Designing a minibinder against an ArsR family regulator

A phenylalanine sits amid leucines on a helical face of the target, an ArsR family transcriptional regulator from Pseudonocardiaceae, offering an aromatic ring for a binder to cover. Every structure and binding outcome here comes from prediction, and none from measurement.

Target sequence: MDSGGHKRCVPLGQGMDPAEARRIAEIFKALSSPVRLELLRLLQLAPSGESCVCDLVDSVGLSQGTVSHHLRVLAEAGLVRGERRGTWGWYVAIPERLEEVGRLLGQPIGSM

Starting binder: DFDDFDFDFDEEDLEFLRKNPSMIELMEEGYEIFSKAEEKFKDSDLPELKKALKYIKRRLRRAYRAISS

That phenylalanine is target F28. The binder, a 69-residue miniprotein, initially meets it with helices 2 and 3, while helix 1 lies over target P34. Each candidate adds mutations to the reference, the best design so far, and is compared with it.

1. What happens with F2Y and F5M in the binder's opening loop, plus M27K in helix 2? Result: The modelled interaction gets weaker, and the start remains the reference. Neither phenylalanine has a steady contact to lose, but M27 rests on target P34, where a charge may be unwelcome. No reliable pose emerges to check this.

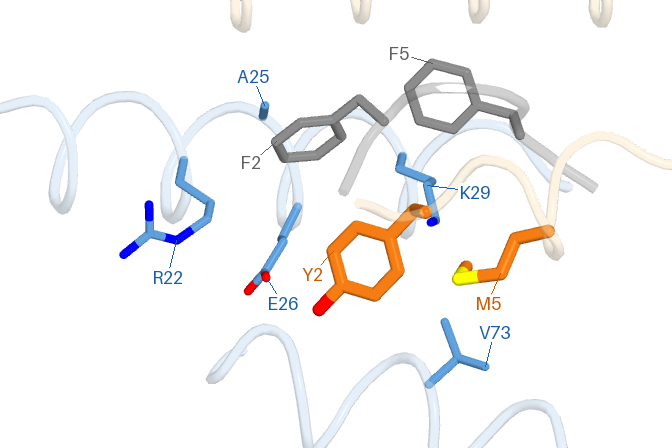
F2Y and F5M, laid onto the earlier pose near target R22, A25 and K29, with old side chains gray, new ones orange and target residues blue. Only one of the repeated predictions is pictured each time, with dashes for its possible hydrogen bonds; only those that persist from model to model count as bonds in the text.

2. How do L46G, in the loop before helix 3, and E48V, within that helix, fare? Result: Predicted affinity falls sharply, so both are dropped. L46 lies against target M16, while E48 only grazes target R22 and A25. Glycine may loosen the loop and valine is poor at forming helices, but the candidate cannot be placed confidently.

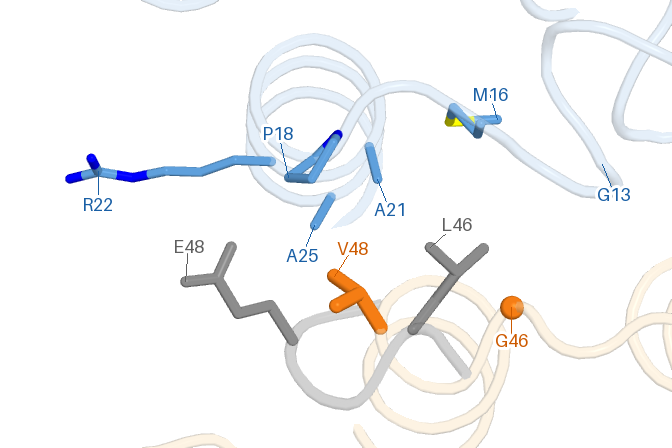
L46G and E48V near target M16, R22 and A25.

3. What about I33P and F34L, neighbours in helix 2? Result: This is a far poorer predicted binder, and it is set aside. In the reference, I33 touches target L105 and Q107, and F34 covers target F28 and L105. The new pose is uncertain, though proline, lacking a backbone NH, could well disrupt the helix.

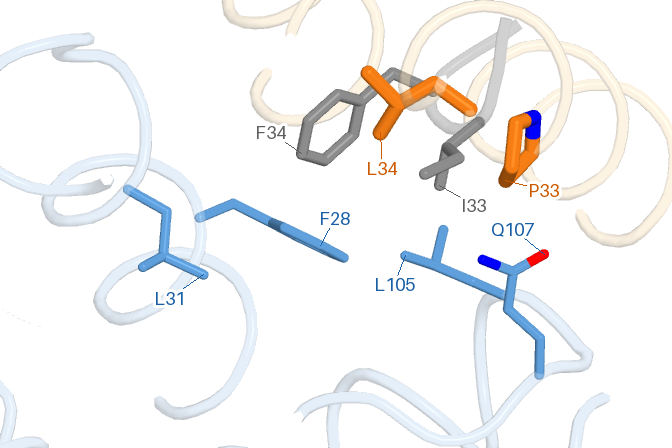
I33P and F34L beside target F28, L105 and Q107.

4. Suppose the loop before helix 2 takes M23Q, and the helix takes M27L and G30S? Result: Predicted affinity rises, making this the reference. M23 lay against target P34 and E38, whereas Q23 hydrogen-bonds to that glutamate. L27 keeps the nonpolar contact with target P34, and S30 brushes target L37. A polar partner plausibly suits the acid, but the mutations share the credit.

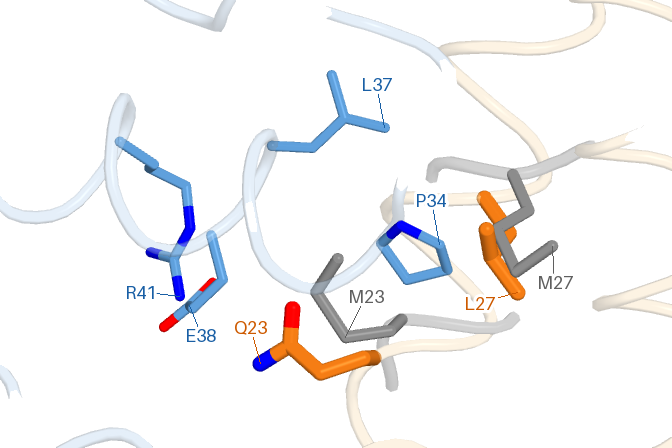
M23Q and M27L with target P34, L37 and E38.

5. What do Y55H and R59Y do in helix 3? Result: The modelled interaction weakens, and candidate 4 stays. Both original residues touch target S32. H55 loses that contact, while Y59 keeps it without arginine's hydrogen bond to the backbone. These losses may outweigh a new salt bridge between binder E48 and target R22.

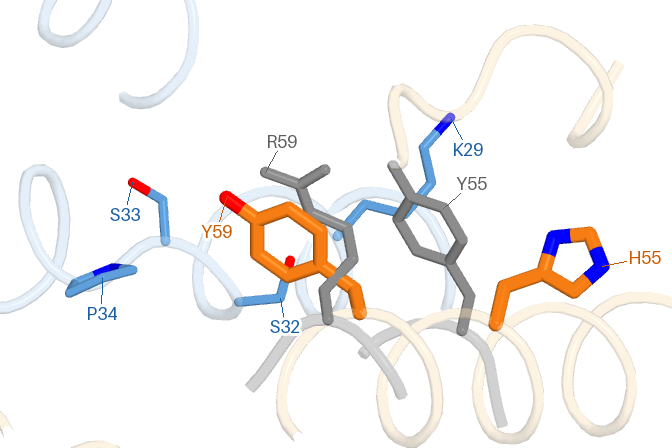
Y55H and R59Y near target S32 and S33.

6. How does helix 2 respond to F34I and K36R? Result: The candidate is a better predicted binder and becomes the reference. The pose shifts, with the smaller I34 staying on target F28 and trading target L31 and L105 for S32. Where K36 scarcely reached target Q107, R36 forms a hydrogen bond, perhaps helped by arginine's broad array of donors.

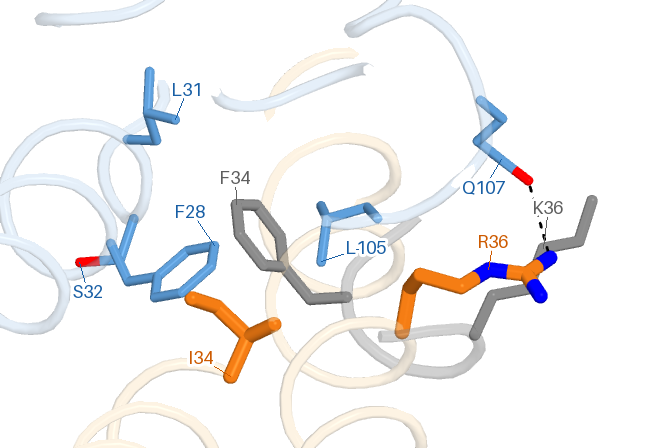
F34I and K36R with target F28, S32 and Q107.

7. What follows from F16Y in helix 1 and K40Q in helix 2? Result: The modelled interaction gets stronger, and both are carried forward. Y16 leaves target P34 but stays on V35, E38 and V60, a mixed surface that may suit a ring with a polar tip. Q40 remains on target L105, without lysine's charge or its contact with target L12. Binder R36 also gains a hydrogen bond to the target L105 backbone.

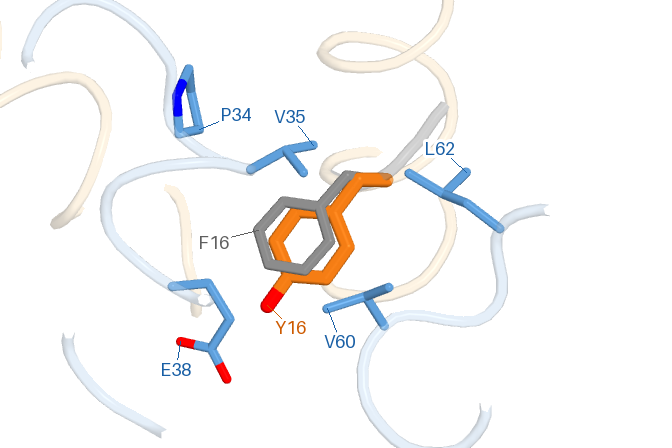
F16Y against target V35, E38 and V60.

8. And if Y16F removes that hydroxyl while Q40M goes into helix 2? Result: Predicted affinity drops steeply, leaving candidate 7 in place. F16 exchanges target E38 for L62, and M40 spreads across target L12, L104 and L105. The contacts do not explain so large a fall, but added nonpolar contact evidently guarantees nothing.

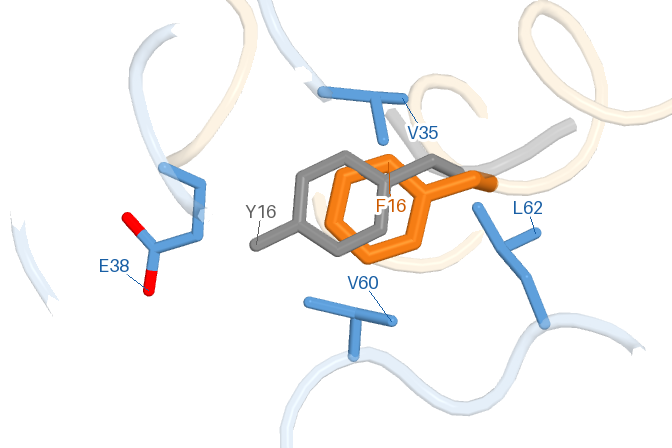
Y16F among target V35, E38, V60 and L62.

9. What comes of R36L in helix 2 with L53R in helix 3? Result: The modelled interaction is much weaker, and neither is kept. Leucine cannot make arginine's hydrogen bonds to target Q107 and L105. R53 abandons target F28, which L53 covered, and the pose moves. Each position seems to receive the chemistry the other needs.

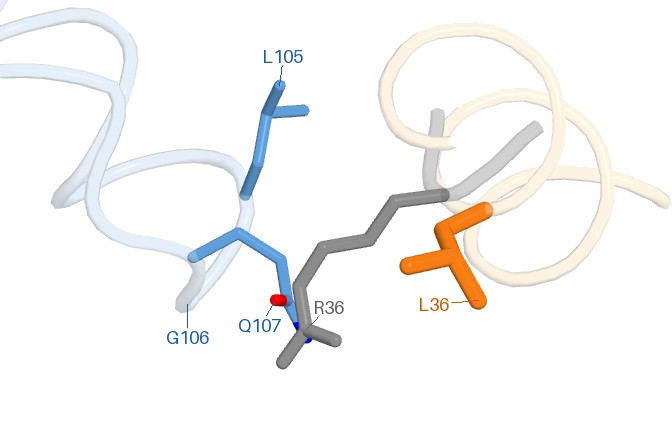
R36L beside target L105 and Q107.

10. How do I34T and Q40L play out in helix 2? Result: They give a far poorer predicted binder and are discarded. T34 hydrogen-bonds to target S32 but no longer covers F28, while L40 moves from target L105 to F28. Binder S30 loses its hydrogen bond to the target L31 backbone. A polar residue may be a poor replacement beside the ring.

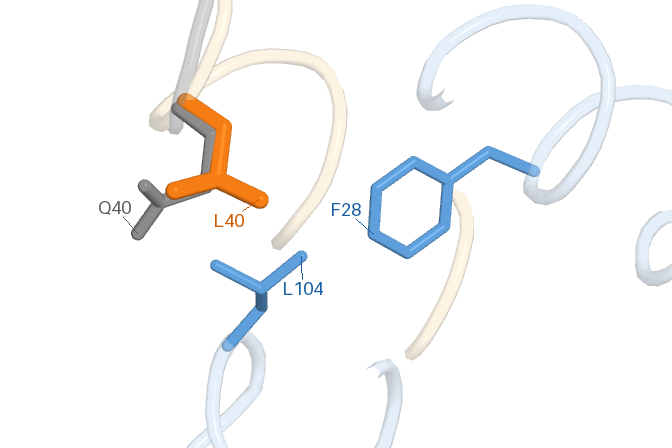
Q40L near target F28 and L104, with the old binder laid onto the new pose.

11. What is the effect of L26A and R36Y, both in helix 2? Result: Predicted affinity falls a long way, so the reference holds. L26 spans target P34, L37 and E38, probably too much for alanine, and tyrosine may not reproduce the hydrogen bonds of R36. Without a dependable pose, both ideas remain inferences.

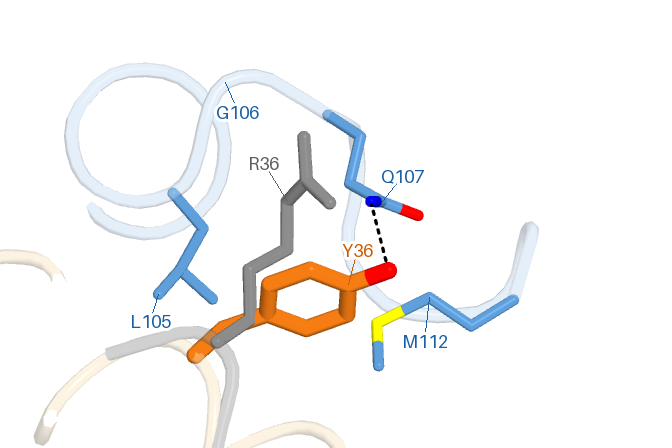
R36Y near target L105, Q107 and M112.

12. What if helix 2 takes L26D and the following loop takes L46F? Result: The modelled interaction weakens greatly, and the pair is dropped. Aspartate would put a negative charge near target E38, and phenylalanine might crowd target G13 and M16, where L46 rests. Again, the pose is too uncertain to tell.

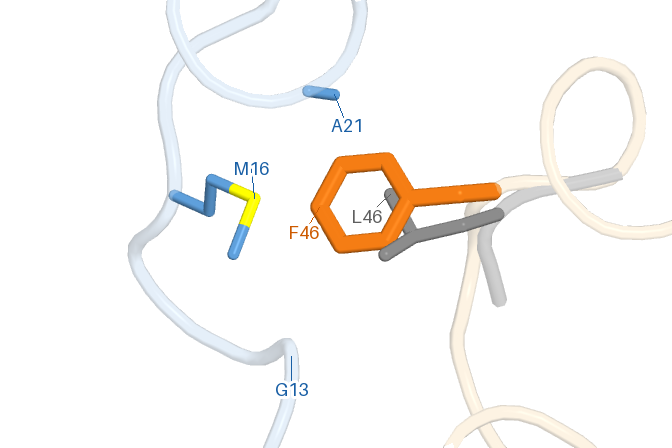
L46F near target G13, M16 and A21.

13. Where do F5S in the opening loop and I33F in helix 2 lead? Result: Predicted affinity is far lower, and candidate 7 remains. In that reference, F5 lies on target A25 and K29, and I33 on target F28 and I109. Serine may be too small and phenylalanine too bulky, though no trustworthy pose shows either.

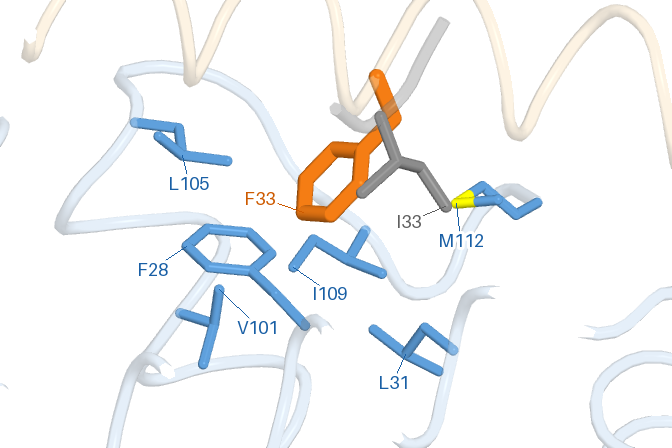
I33F among target F28, L31, L105 and I109.

14. How does helix 1 take E12D and L17F? Result: This is a much poorer predicted binder and goes no further. E12 hydrogen-bonds to target T66, while D12, one carbon shorter, has no steady contact. F17 sits on target P34 as leucine did. Lost reach is the visible change, though the larger ring may also matter.

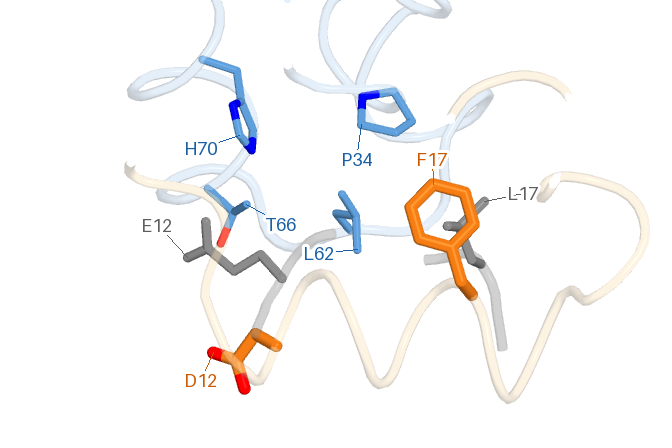
E12D and L17F with target P34, T66 and H70.

15. What about L46S in the loop and K54R in helix 3? Result: Predicted affinity is essentially unchanged, so the reference stays. S46 only skims target M16 and A21, and position 54 has no steady contact either way. Binder L49 picks up target M16, perhaps compensating. Losing leucine alone therefore seems insufficient to explain candidates 2 and 12.

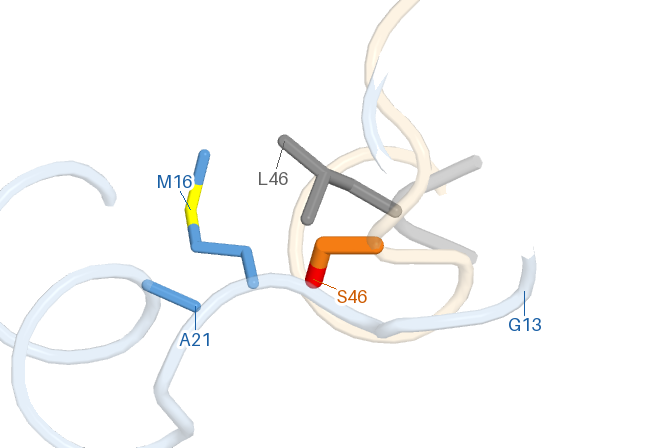
L46S near target G13, M16 and A21.

16. What happens with R36Q in helix 2 and L60T in helix 3? Result: The modelled interaction gets far weaker, and both are left behind. Q36 still hydrogen-bonds to target Q107 but loses target L105, while T60 hardly reaches target S32, where leucine rested. Shortening either side chain could contribute.

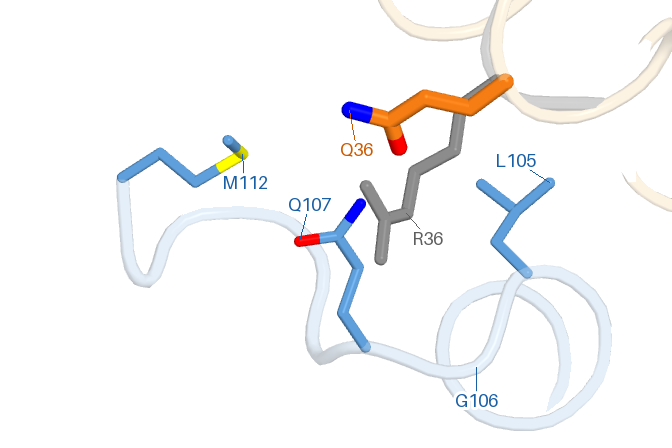
R36Q with target L105 and Q107.

17. How do R36D in helix 2 and D43S in the next loop compare? Result: Predicted affinity falls, and neither is adopted. D36 also keeps target Q107 and loses L105, and S43 gives up a faint contact with target P11. That this pair costs less than the last hints that L60T mattered there, although nothing isolates it.

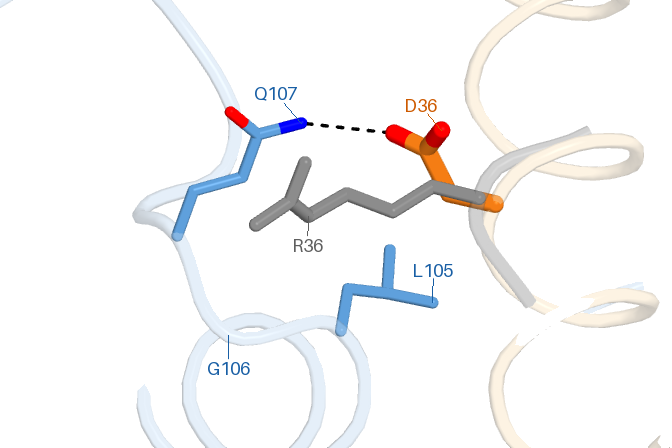
R36D beside target L105 and Q107.

18. Suppose K19L in helix 1 accompanies L60K in helix 3? Result: The candidate is a far poorer predicted binder, leaving the reference as it is. L19, like lysine, only grazes the loop at target G61. K60 stays on target S32 and adds a hydrogen bond to its backbone. Binder F5 leaves target A25, but the contacts hardly account for so large a loss.

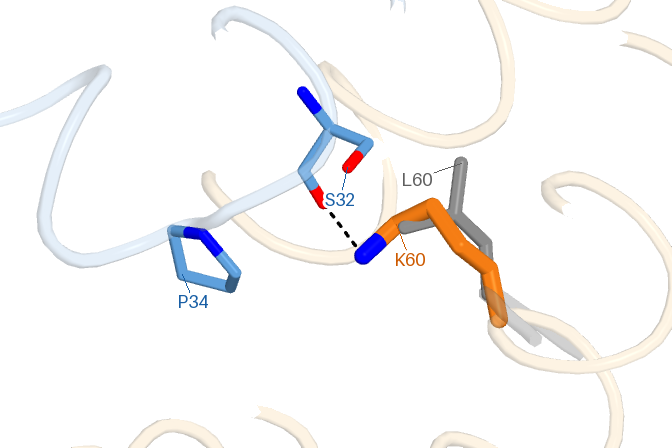
L60K near target S32 and P34.

19. What do F2Y in the opening loop and A52F in helix 3 bring? Result: The modelled interaction gets stronger, and this becomes the reference. Y2 settles on target R22 and A25, where F2 had no steady contact. F52 covers target A25 and K29, while A52 only brushed the former. Rings plausibly suit a small alanine flanked by long basic side chains. F2Y also appeared in candidate 1, so context seems to matter.

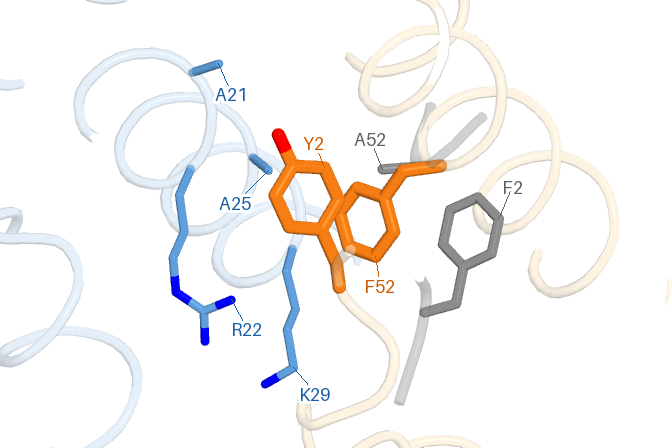
F2Y and A52F against target R22, A25 and K29.

Candidate 19 is the best design overall, a far better predicted binder than the start, with a confidently modelled interface. It carries F2Y, F16Y, M23Q, M27L, G30S, F34I, K36R, K40Q and A52F.

Final binder: DYDDFDFDFDEEDLEYLRKNPSQIELLEESYEIISRAEEQFKDSDLPELKKFLKYIKRRLRRAYRAISS

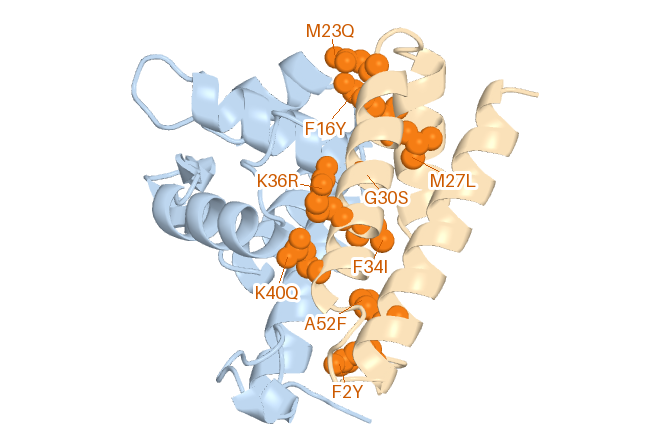
The final complex, with the target pale blue, the binder pale orange and side chains that differ from the start as orange spheres.

What does this target want? The predictions favor aliphatic cover for target F28, from binder I33, I34 and L53, and leucines at binder positions 17, 26 and 27 around target P34. They favor aromatic rings at binder positions 2, 5 and 52 over target A25, and tyrosine at 16 beside target V35 and E38. At the edges, they favor long polar side chains: binder R36 for target L105 and Q107, and binder E12 for target T66 and H70. Binder Q40 and L60 appear worth keeping, while position 46 seems able to accept serine.

The predictions discourage proline within helix 2, charged or polar replacements on the nonpolar patches, shorter side chains at binder positions 12, 26 and 36, and nonpolar replacements for binder Q40. Because every candidate combines mutations, these preferences are inferred from groups of changes.